# Recognition of human PPT2 by an antibody Fv

The target is human lysosomal thioesterase PPT2: SYKPVIVVHGLFDSSYSFRHLLEYINETHPGTVVTVLDLFDGRESLRPLWEQVQGFREAVVPIMAKAPQGVHLICYSQGGLVCRALLSVMDDHNVDSFISLSSPQMGQYGDTDYLKWLFPTSMRSNLYRICYSPWGQEFSICNYWHDPHHDDLYLNASSFLALINGERDHPNATVWRKNFLRVGHLVLIGGPDDGVITPWQSSFFGFYDANETVLEMEEQLVYLRDSFGLKTLLARGAIVRCPMAGISHTAWHSNRTLYETCIEPWLS

The starting Fv, with residues marked HC (heavy chain) or LC (light chain) and numbered sequentially along each: VH: QVQLVQSGAEVKKPGSSVKVSCKASGGTFSDYAISWVRQAPGQGLEYLGYIIPIFGTAKYNEKFKGRVTITADKSTSTAYMELSSLRSEDTAVYYCARGPGFSDFWEGYFDYWGQGTMVTVSS VL: DVVMTQSPLSLPVTLGQPASISCRSSQSLVYRDGNTYLYWFQQRPGQSPRRLIYKVSNRDSGVPDRFSGSGSGTDFTLKISRVEAEDVGVYYCMQGTHWPYTFGQGTKLEIK

The two are predicted to dock like this:
């Protein structure tokens, strides 16, 4: 039988968005128990990410307890950050495959149409003014906003991303790294035509330098210092990179070729 | 120019509820926090909580958790504060005030205030 | 909760003379972004509060230049260089760095 699959949705999302993914799993892995977590839906996805991590942790504990052989996580967009934090804070998780589906793992620096619905007059070059304030850090988007032109503010004020990345000192950082390293595989999925994640390489732990030149994962300080275990996982052969062109942000969970190529092989 | 106009004075019995409205005009309603602050007669100011209308998220001072509900109706540019299980010590003027906003990078905590709504709780 | 302590609580002042109001917080109001979220409000008799100063020392539009704010960390001051009759009212400091936001107890300014 197949390991249970837990699905964590993204910003302004709900469990319905994954109906096609559920169909694909049922077709290729019949009998698999798939749970799409119905927490922090819609506007509730704007709550601070640490709040979301706590709520999702409470929901996953009974599922993991029923499956001592392990579980898989499929985590979409903002949900991939929730899941990575879960893996860091849970010393008893039994996750085999962590499948990160077009998630802004190194942050977001884009004011695409998706975000302009929220901030119709905002420009990416100015969001640092509010996002790094105490008020701004109460919103999930600002928890992973990463302005490459105000890196000092990001490093000092980010209440979530800078901490889970080990970019700012935290007393639990060593424990978080140990816990994250318990994962069997880290499957990174994303692509250049996503249209929302900016830069799209954030889904692969790449990000802009101060000149908006993308530095890939292996060029990032968090990788080189092995702050939360990326270098260790790569050396262990546990990181799978599965880029795919031609897929827009809202289509990752409804593209059959993407599923068969990047997700299906990891759902043992 | 931003204006916040509140609903009229209310007289309530202990144990009942009150819902005060705050209608915004002259600016962008959905982008700004709308905060609620009260002032008992002859006393200072006390913060209850806020809502961000575009996100629909509200945050409450723990002192009032379970008794206060803050909501917003974007279509009418109106925020509401409902206080339940009223006690005589809830007698106060209730103010709405505008907080920080995302879209124009406004740093204003409470830069515009409503005129206040007197709520009297007596038996 | 961060306690905001004002002194004096009552401030009788002669017209044309300076006035100074102190506000002290139980914790530093400097946030990790380098800003200090300390505010001053004026409430004239029978009116809603009005913001005078934001982020320690920045005067709002339409606030006379006789009002000034200063301070850092935990200790803050509002000064009025020459008190006028229209300045009668209660003055509050407020902090926005720590949730929940909290106000000082108020300073009542009166003309002698």
């Amino acid at each position: 039988s197949y390991k249970p699959v837990i699905v964590v949705h993204g910003l302004f999302d709900s469990s319905y968005s994954f109906r096609h993914l559920l169909e694909y799993i049922n077709e290729t892995h019949p009998g698999t128990v798939v749970t799409v977590l119905d927490l922090f839906d819609g506007r509730e996805s704007l709550r601070p990410l640490w709040e979301q991590v706590q709520g999702f942790r409470e929901a996953v504990v009974p599922i993991m307890a029923k499956a001592p052989q392990g579980v898989h996580l499929i985590c979409y967009s903002q949900g991939g950050l929730v899941c990575r934090a879960l893996l860091s804070v849970m010393d008893d998780h039994n996750v085999d495959s962590f499948i990160s589906l077009s998630s802004p793992q190194m942050g977001q620096y884009g004011d695409t149409d998706y975000l302009k619905w929220l901030f119709p007059t905002s420009m990416r070059s100015n969001l640092y003014r509010i996002c790094y304030s105490p008020w701004g850090q109460e919103f999930s988007i600002c928890n992973y906003w990463h302005d490459p032109h105000h890196d000092d503010l990001y490093l000092n004020a980010s209440s979530f991303l800078a901490l889970i990345n080990g970019e700012r000192d935290h007393p639990n950082a060593t424990v978080w790294r140990k816990n994250f390293l318990r994962v069997g595989h880290l499957v990174l999925i994303g692509g250049p035509d996503d249209g929302v994640i900016t830069p799209w390489q954030s889904s692969f732990f790449g990000f802009y330098d101060a000149n908006e030149t993308v530095l890939e994962m292996e060029e990032q300080l968090v990788y080189l210092r092995d702050s939360f275990g990326l270098k260790t996982l790569l050396a262990r052969g546990a990181i799978v990179r599965c880029p795919m062109a031609g897929i827009s942000h809202t289509a990752w969970h409804s593209n059959r070729t993407l599923y068969e190529t990047c997700i299906e092989p990891w759902l043992s | 120019q931003v204006q916040l106009v509140q609903s009229g004075a209310e007289v309530k019995k202990p144990g009942s509820s009150v819902k005060v409205s705050c209608k915004a005009s002259g600016g962008t309603f959905s982008d700004y926090a709308i905060s609620w602050v009260r002032q008992a007669p002859g006393q200072g100011l006390e913060y209850l909580g806020y809502i961000i209308p575009i996100f629909g998220t509200a945050k409450y001072n723990e002192k009032f958790k379970g008794r206060v509900t803050i909501t917003a109706d974007k279509s009418t540019s109106t925020a509401y504060m409902e206080l339940s299980s009223l006690r005589s010590e809830d007698t106060a003027v209730y103010y709405c005030a505008r907080g920080p906003g995302f879209s124009d990078f406004w740093e204003g905590y409470f830069d515009y205030w409503g005129q206040g709504t007197m709520v009297t709780v007596s038996s | 909760d961060v306690v905001m302590t004002q002194s004096p609580l009552s401030l009788p002042v002669t017209l044309g003379q300076p006035a100074s109001i102190s506000c002290r917080s139980s914790q530093s109001l400097v946030y990790r972004d380098g800003n200090t979220y300390l505010y001053w409000f004026q409430q004239r008799p029978g009116q809603s509060p009005r913001r005078l100063i934001y982020k320690v020392s920045n005067r709002d539009s339409g606030v006379p230049d006789r009002f000034s704010g200063s301070g850092s960390g935990t200790d803050f001051t509002l000064k009025i260089s020459r008190v006028e009759a229209e300045d009668v009212g209660v003055y509050y400091c407020m902090q926005g760095t720590h949730w929940p936001y909290t106000f000082g107890q108020g300073t009542k300014l009166e003309i002698k």

All structures and binding outcomes here are computed predictions, and none has been measured.

(1) The first candidate carries HC T57I+P100L. In the starting template, Thr57 grazes target Arg43 and Phe139, and Pro100 rests against target Trp135. Judged against the template, the pair confers greatly diminished predicted binding. Ile57 meets target Leu46 and Phe139, and Leu100 still touches Trp135, but HC Ala33 loses that ring. Replacing the compact, rigid proline may distort the seat for the tryptophan, although neither mutation is tested alone.

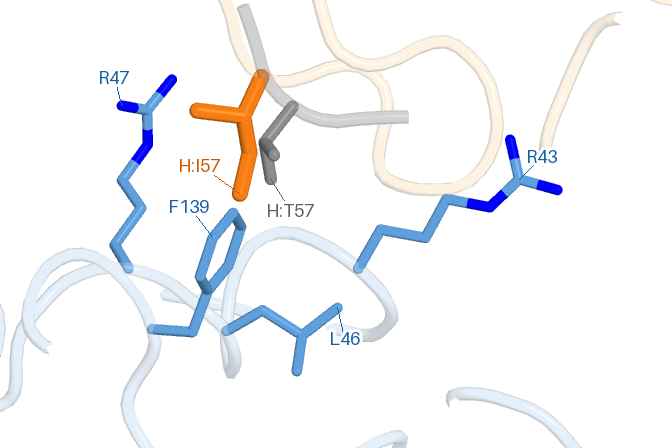
HC T57I near target Arg43, Leu46, Arg47 and Phe139, with the old side chain gray, the new one orange and target residues blue. In every panel, a dashed line is a polar contact in that particular model; a bond that most other predictions lack is treated as absent in the text.

(2) HC I54F+T57E+K59H+F105Q alters four sites. Ile54 and Thr57 lie at the edge of the interface near target Arg43, Lys59 forms a salt bridge with target Glu138, and Phe105 leans on target Arg129. Applied to this binder, the set is predicted to yield a far looser complex. The Fv cannot be placed reliably on the target, so no particular contact can be blamed.

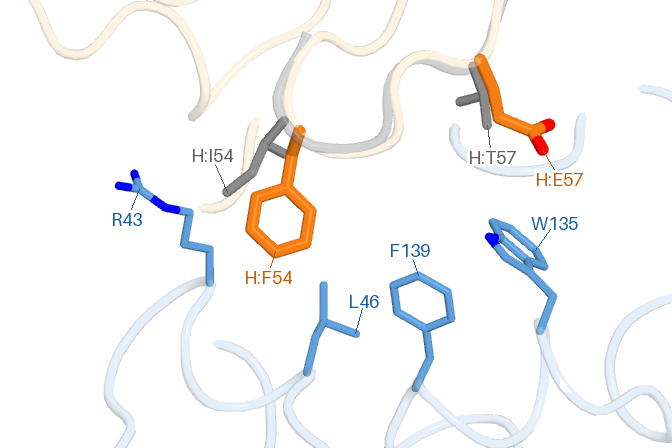
HC I54F+T57E near target Arg43, Leu46, Trp135 and Phe139, with the old binder superimposed on the new pose.

(3) HC K59R exchanges the lysine paired with target Glu138 for another cation. Relative to the template, it probably makes the modelled interaction weaker, and it is not kept. Arginine preserves the salt bridge, while HC Phe105 parts from target Arg129. The bulkier group may shift the pose.

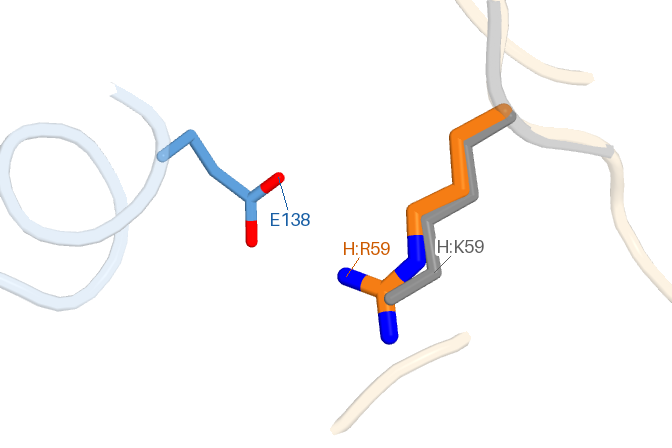
HC K59R beside target Glu138, with the old binder superimposed on the new pose.

(4) This candidate combines HC T57I+F105Y+E107S with LC W99R. Thr57 only brushes the target, Phe105 lies against target Arg129, and neither Glu107 nor Trp99 has a steady partner. The predicted effect on binding is favorable, and the candidate becomes the template. LC Arg99 forms a salt bridge with target Glu138, HC Ile57 meets target Leu46, and HC Tyr105 stays on Arg129. Hydrogen bonds also appear from HC Tyr50 to Glu138 and from the HC Phe102 backbone to target Ser122. Charge pairing and added nonpolar contact plausibly both help, but their shares cannot be separated. The presence of T57I here points to P100L as the likelier liability in candidate 1.

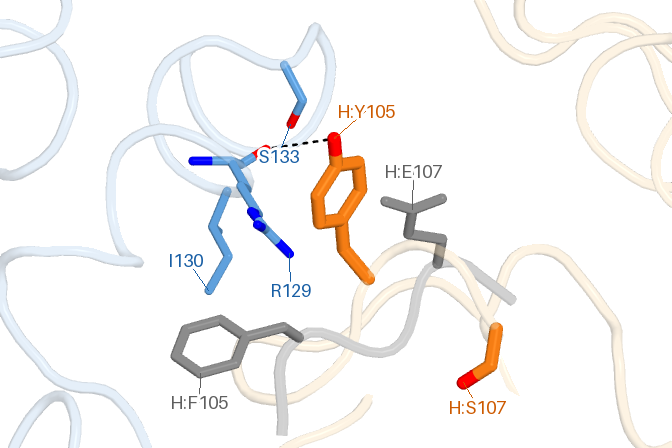
HC F105Y+E107S near target Arg129, Ile130 and Ser133, with the old binder superimposed on the new pose.

(5) In HC I54M+S103P+S107E, the outgoing Ile54 skims target Trp117, Ser103 hydrogen-bonds to target Thr121, and Ser107 has no lasting contact. Compared with the template, the mutations confer diminished predicted binding. Met54 reaches target Leu118, but Pro103 loses the hydrogen bond. HC Phe102 gives up its contacts with target Ser122 and Phe139, and HC Tyr105 leaves target Arg129. Proline lacks a hydroxyl and restricts the backbone, so it may unsettle this stretch of CDR-H3.

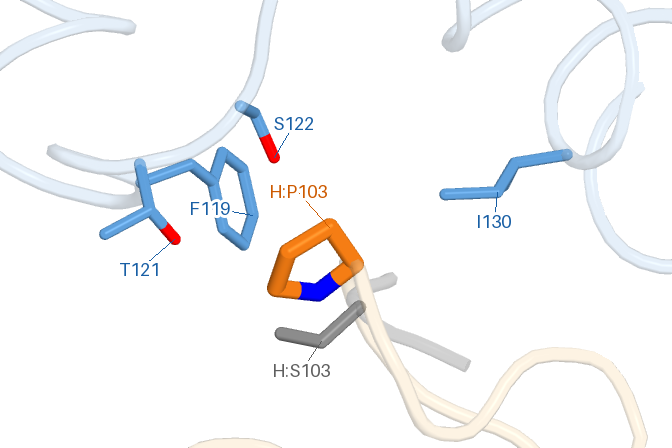
HC S103P among target Phe119, Thr121, Ser122 and Ile130.

(6) HC S107E is now joined with LC D33N+G34A. Of the old residues, only Asp33 touches the target, lightly, around Tyr132 to Pro134, Leu153 and Ala157. The combination yields a tighter predicted binder and becomes the template. LC Asn33 hydrogen-bonds to the backbone of target Tyr132, while HC Tyr105 loses target Arg129. An amide can donate a hydrogen bond where a carboxylate cannot, but that need not explain the gain. HC Glu107 and LC Ala34 make no steady contact, yet could act indirectly.

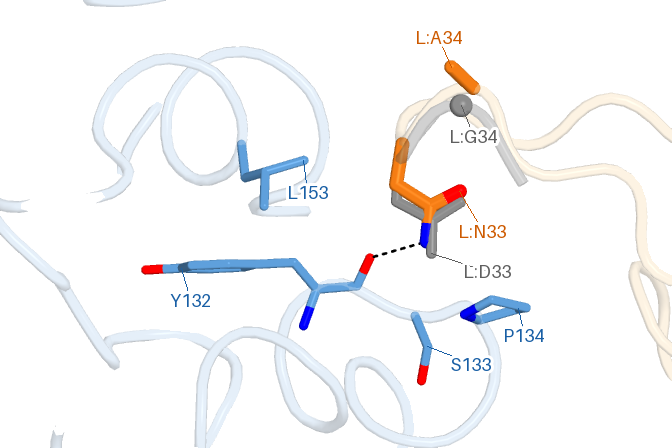
LC D33N+G34A near target Tyr132, Ser133, Pro134 and Leu153.

(7) HC Y50W enlarges an aromatic residue that sits against target Trp135. It makes the computed interaction neither stronger nor weaker, and the template stands. Trp50 spans target Trp135 and Phe139, while HC Ile57 gains target Arg43 and HC Phe102 gains target Cys142. The site appears to accept either ring, with no clear return on the extra contact.

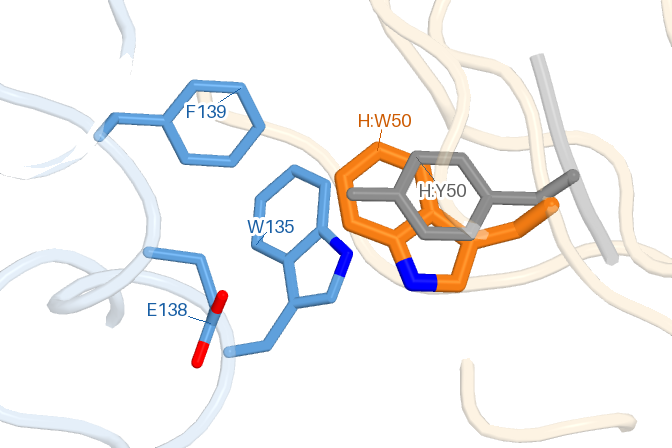
HC Y50W beside target Trp135, Glu138 and Phe139.

(8) HC G56D+F102V replaces a glycine that grazes target Arg43 and a phenylalanine nestled among target Phe119, Ile130 and Phe139. The predicted effect is strongly unfavorable. Asp56 forms no salt bridge with Arg43, and Val102 touches Phe119 and Trp135 but no longer Ile130 or Phe139. HC Tyr50 and Ile57 also lose their nonpolar contacts, and HC Lys59 approaches the like charge of target Arg47. Valine is probably too short for this hydrophobic site, though losing the flexible glycine may contribute.

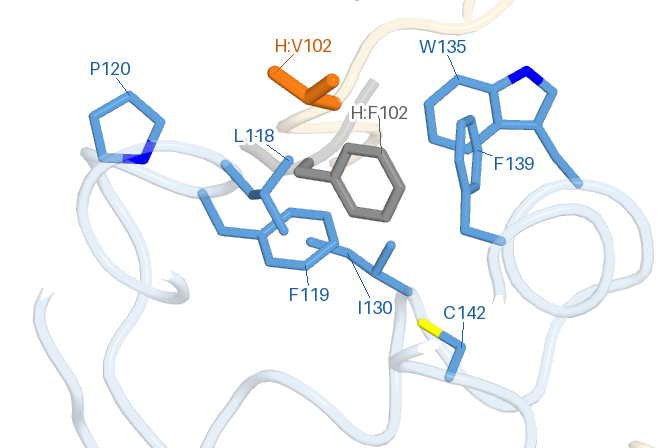
HC F102V among target residues including Phe119, Ile130, Trp135 and Phe139.

(9) LC N33D+A34G restores two starting residues, removing the asparagine bonded to the target Tyr132 backbone and an alanine with no steady partner. Judged against the template, it confers essentially no change in predicted binding and is not adopted. Asp33 rests against Tyr132 without the hydrogen bond, which therefore seems dispensable. This suggests that HC S107E mattered in candidate 6, although the contacts do not show how.

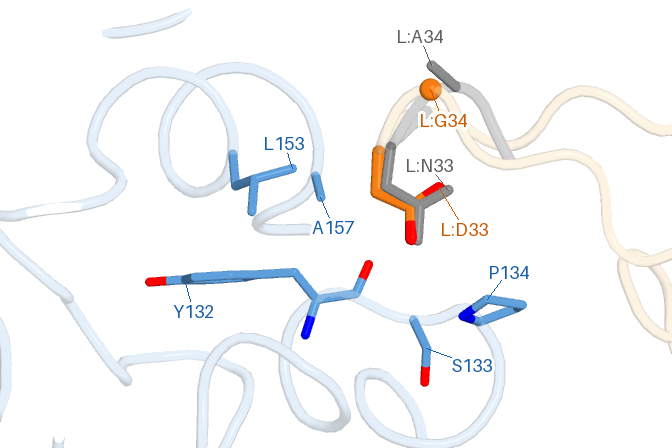
LC N33D+A34G near target Tyr132, Ser133, Pro134, Leu153 and Ala157.

(10) HC K59R returns in a template where Lys59 only brushes target Glu138. It yields a binder predicted to be about equivalent, and lysine stays. Arg59 forms a salt bridge with target Glu51 and touches target Pro48, but also lies near target Arg47. Attraction and repulsion may cancel.

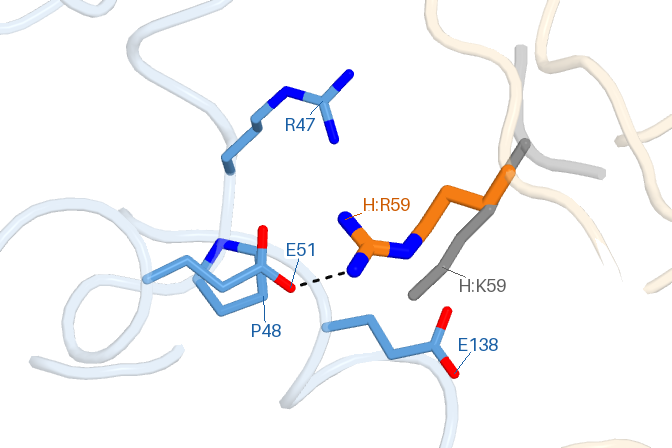
HC K59R among target Arg47, Pro48, Glu51 and Glu138.

(11) HC D31Y is paired with LC N33D. Asp31 makes glancing contact with target Pro120 and Thr121, and Asn33 bonds to the target Tyr132 backbone. Relative to the template, the pair makes the modelled interaction stronger, and both mutations are carried forward. HC Tyr31 lies against Pro120, while LC Asp33 keeps only light contacts. HC Asp104 gains a hydrogen bond to target Ser122 and HC Trp106 meets target Ser133 and Trp135, although HC Phe102 leaves target Ile130. Aromatic rings pack well against proline, and N33D was part of a neutral pair in candidate 9, so the tyrosine is the likelier contributor.

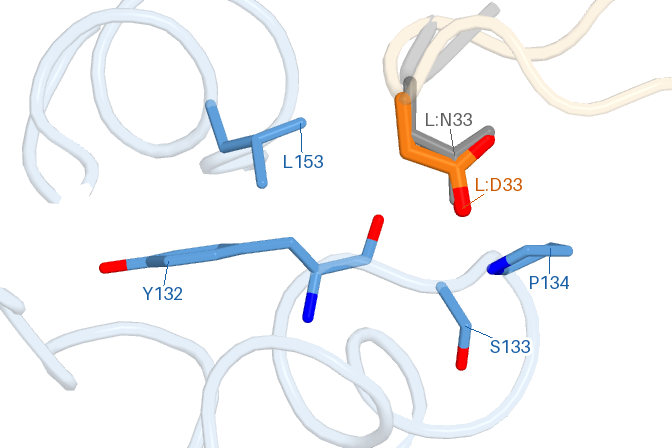
LC N33D near target Tyr132, Ser133, Pro134 and Leu153.

(12) HC I54M+S103T changes an isoleucine now resting on target Trp117 and a serine skimming target Thr121, Ser122 and Ile130. The computed effect on binding is slightly unfavorable. Met54 moves to target Leu118, which HC Phe55 exchanges for Phe139, and Thr103 remains peripheral. Hydrogen bonds from the HC Gly101 backbone to target Trp135 and from HC Asp104 to target Ser122 disappear, perhaps just outweighing the contacts gained elsewhere.

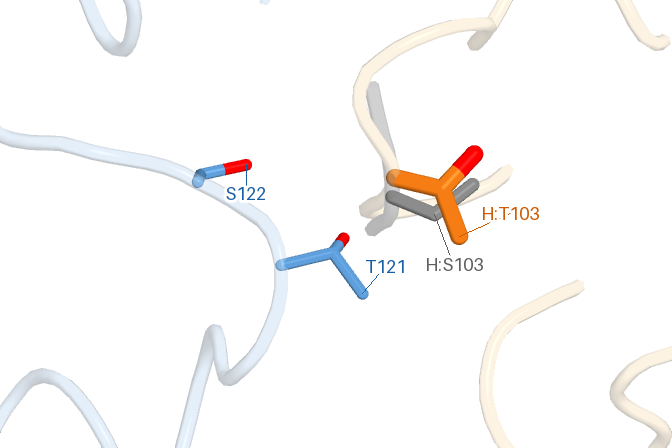
HC S103T beside target Thr121 and Ser122.

(13) HC D104R is combined with LC Y101V. Asp104 hydrogen-bonds to target Ser122, and Tyr101 lightly touches target Trp135. Against the template, the pair confers greatly diminished predicted binding. HC Arg104 meets target Asn126 and makes a backbone hydrogen bond to target Arg129, while LC Val101 has no steady contact. HC Ala33 and Tyr50 both lose Trp135, and HC Tyr31 shifts from target Pro120 to Leu118 and Met123. The charge reversal, the loss of a ring beside Trp135, or both may displace the core of the interface.

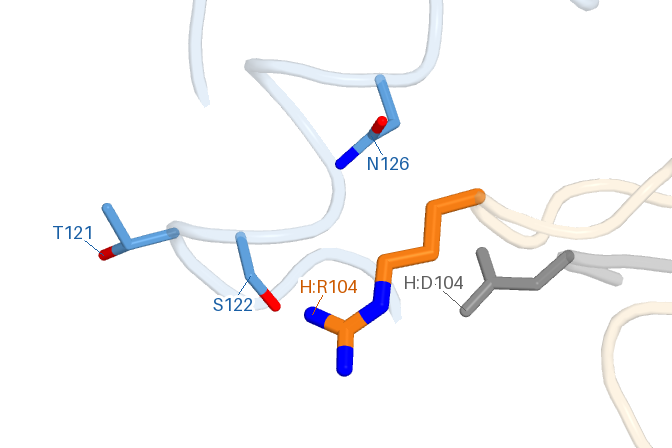
HC D104R near target Thr121, Ser122 and Asn126.

(14) HC Y50W+I54M replaces the tyrosine that touches target Trp135 and bonds to target Glu138, along with the isoleucine on target Trp117. It yields a binder expected to match the template, which is retained. Trp50 covers Trp135 and Phe139, and Met54 keeps Trp117 while adding a backbone hydrogen bond to target Arg43. HC Lys59 pairs with Glu138, but the hydrogen bonds of HC Tyr50 and Asp104 are gone. Gains and losses appear to balance.

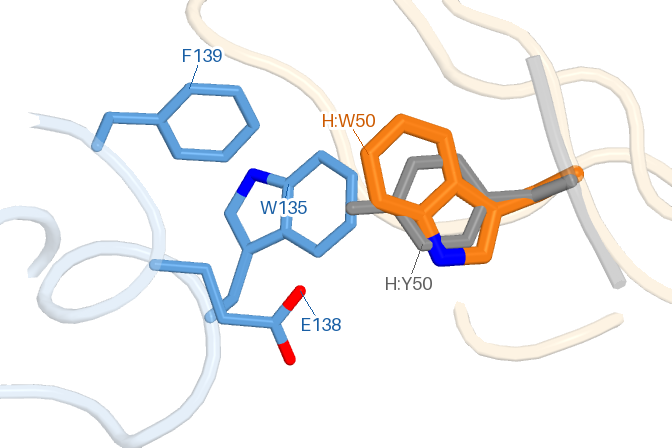
HC Y50W with target Trp135, Glu138 and Phe139.

(15) HC Y50W+S103T changes the same tyrosine and the serine bordering target Thr121, Ser122 and Ile130. The pair makes the predicted interaction neither stronger nor weaker. Trp50 again spans target Trp135 and Phe139, and Thr103 only grazes Thr121. HC Lys59 gains target Glu138, while HC Asp104 loses Ser122 and HC Trp106 loses target Ser133 and Trp135. This too looks like an even exchange, and the template is unchanged.

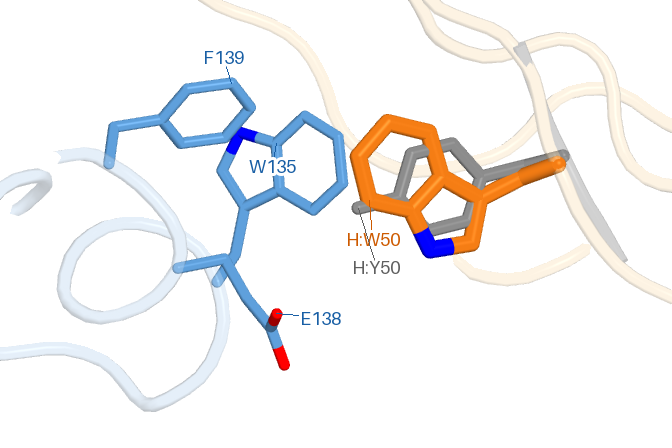
HC Y50W alongside target Trp135, Glu138 and Phe139.

Candidate 11 is the best design overall and is predicted, with a confidently modelled interface, to bind far better than the starting Fv. Its net mutations are HC D31Y+T57I+F105Y and LC G34A+W99R.

Its sequence is: VH: QVQLVQSGAEVKKPGSSVKVSCKASGGTFSYYAISWVRQAPGQGLEYLGYIIPIFGIAKYNEKFKGRVTITADKSTSTAYMELSSLRSEDTAVYYCARGPGFSDYWEGYFDYWGQGTMVTVSS VL: DVVMTQSPLSLPVTLGQPASISCRSSQSLVYRDANTYLYWFQQRPGQSPRRLIYKVSNRDSGVPDRFSGSGSGTDFTLKISRVEAEDVGVYYCMQGTHRPYTFGQGTKLEIK

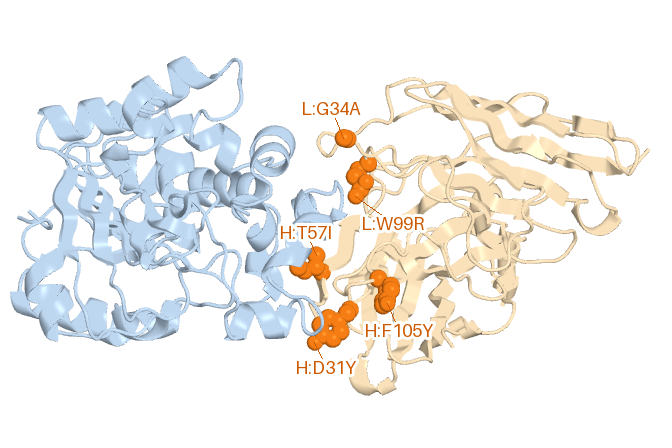
The final complex, with the target pale blue, the binder pale orange and the side chains that differ from the start as orange spheres.

The predictions favor a binder that encloses target Trp135 and the neighboring Phe119 and Phe139 in nonpolar side chains. These are compact at HC Ala33 and Pro100, aliphatic at HC Ile52, and aromatic at HC Phe102, Trp106 and position 50, where tyrosine and tryptophan serve about equally. HC Ile54, Phe55 and Ile57 extend the hydrophobic surface over target Leu46, Trp117 and Leu118. Tyrosines suit the target's prolines, with HC Tyr31 on Pro120 and LC Tyr31 and Tyr37 on Pro134. The favored polar partners are LC Arg99 for target Glu138 and HC Asp104 for target Ser122.

The predictions argue against leucine at HC 100, valine at HC 102 with aspartate at HC 56, proline at HC 103, and arginine at HC 104 with valine at LC 101, although all of this evidence comes from combined mutations. Arginine at HC 59 offers no predicted gain. New contacts at the rim do not appear to compensate for disturbed packing around target Trp135.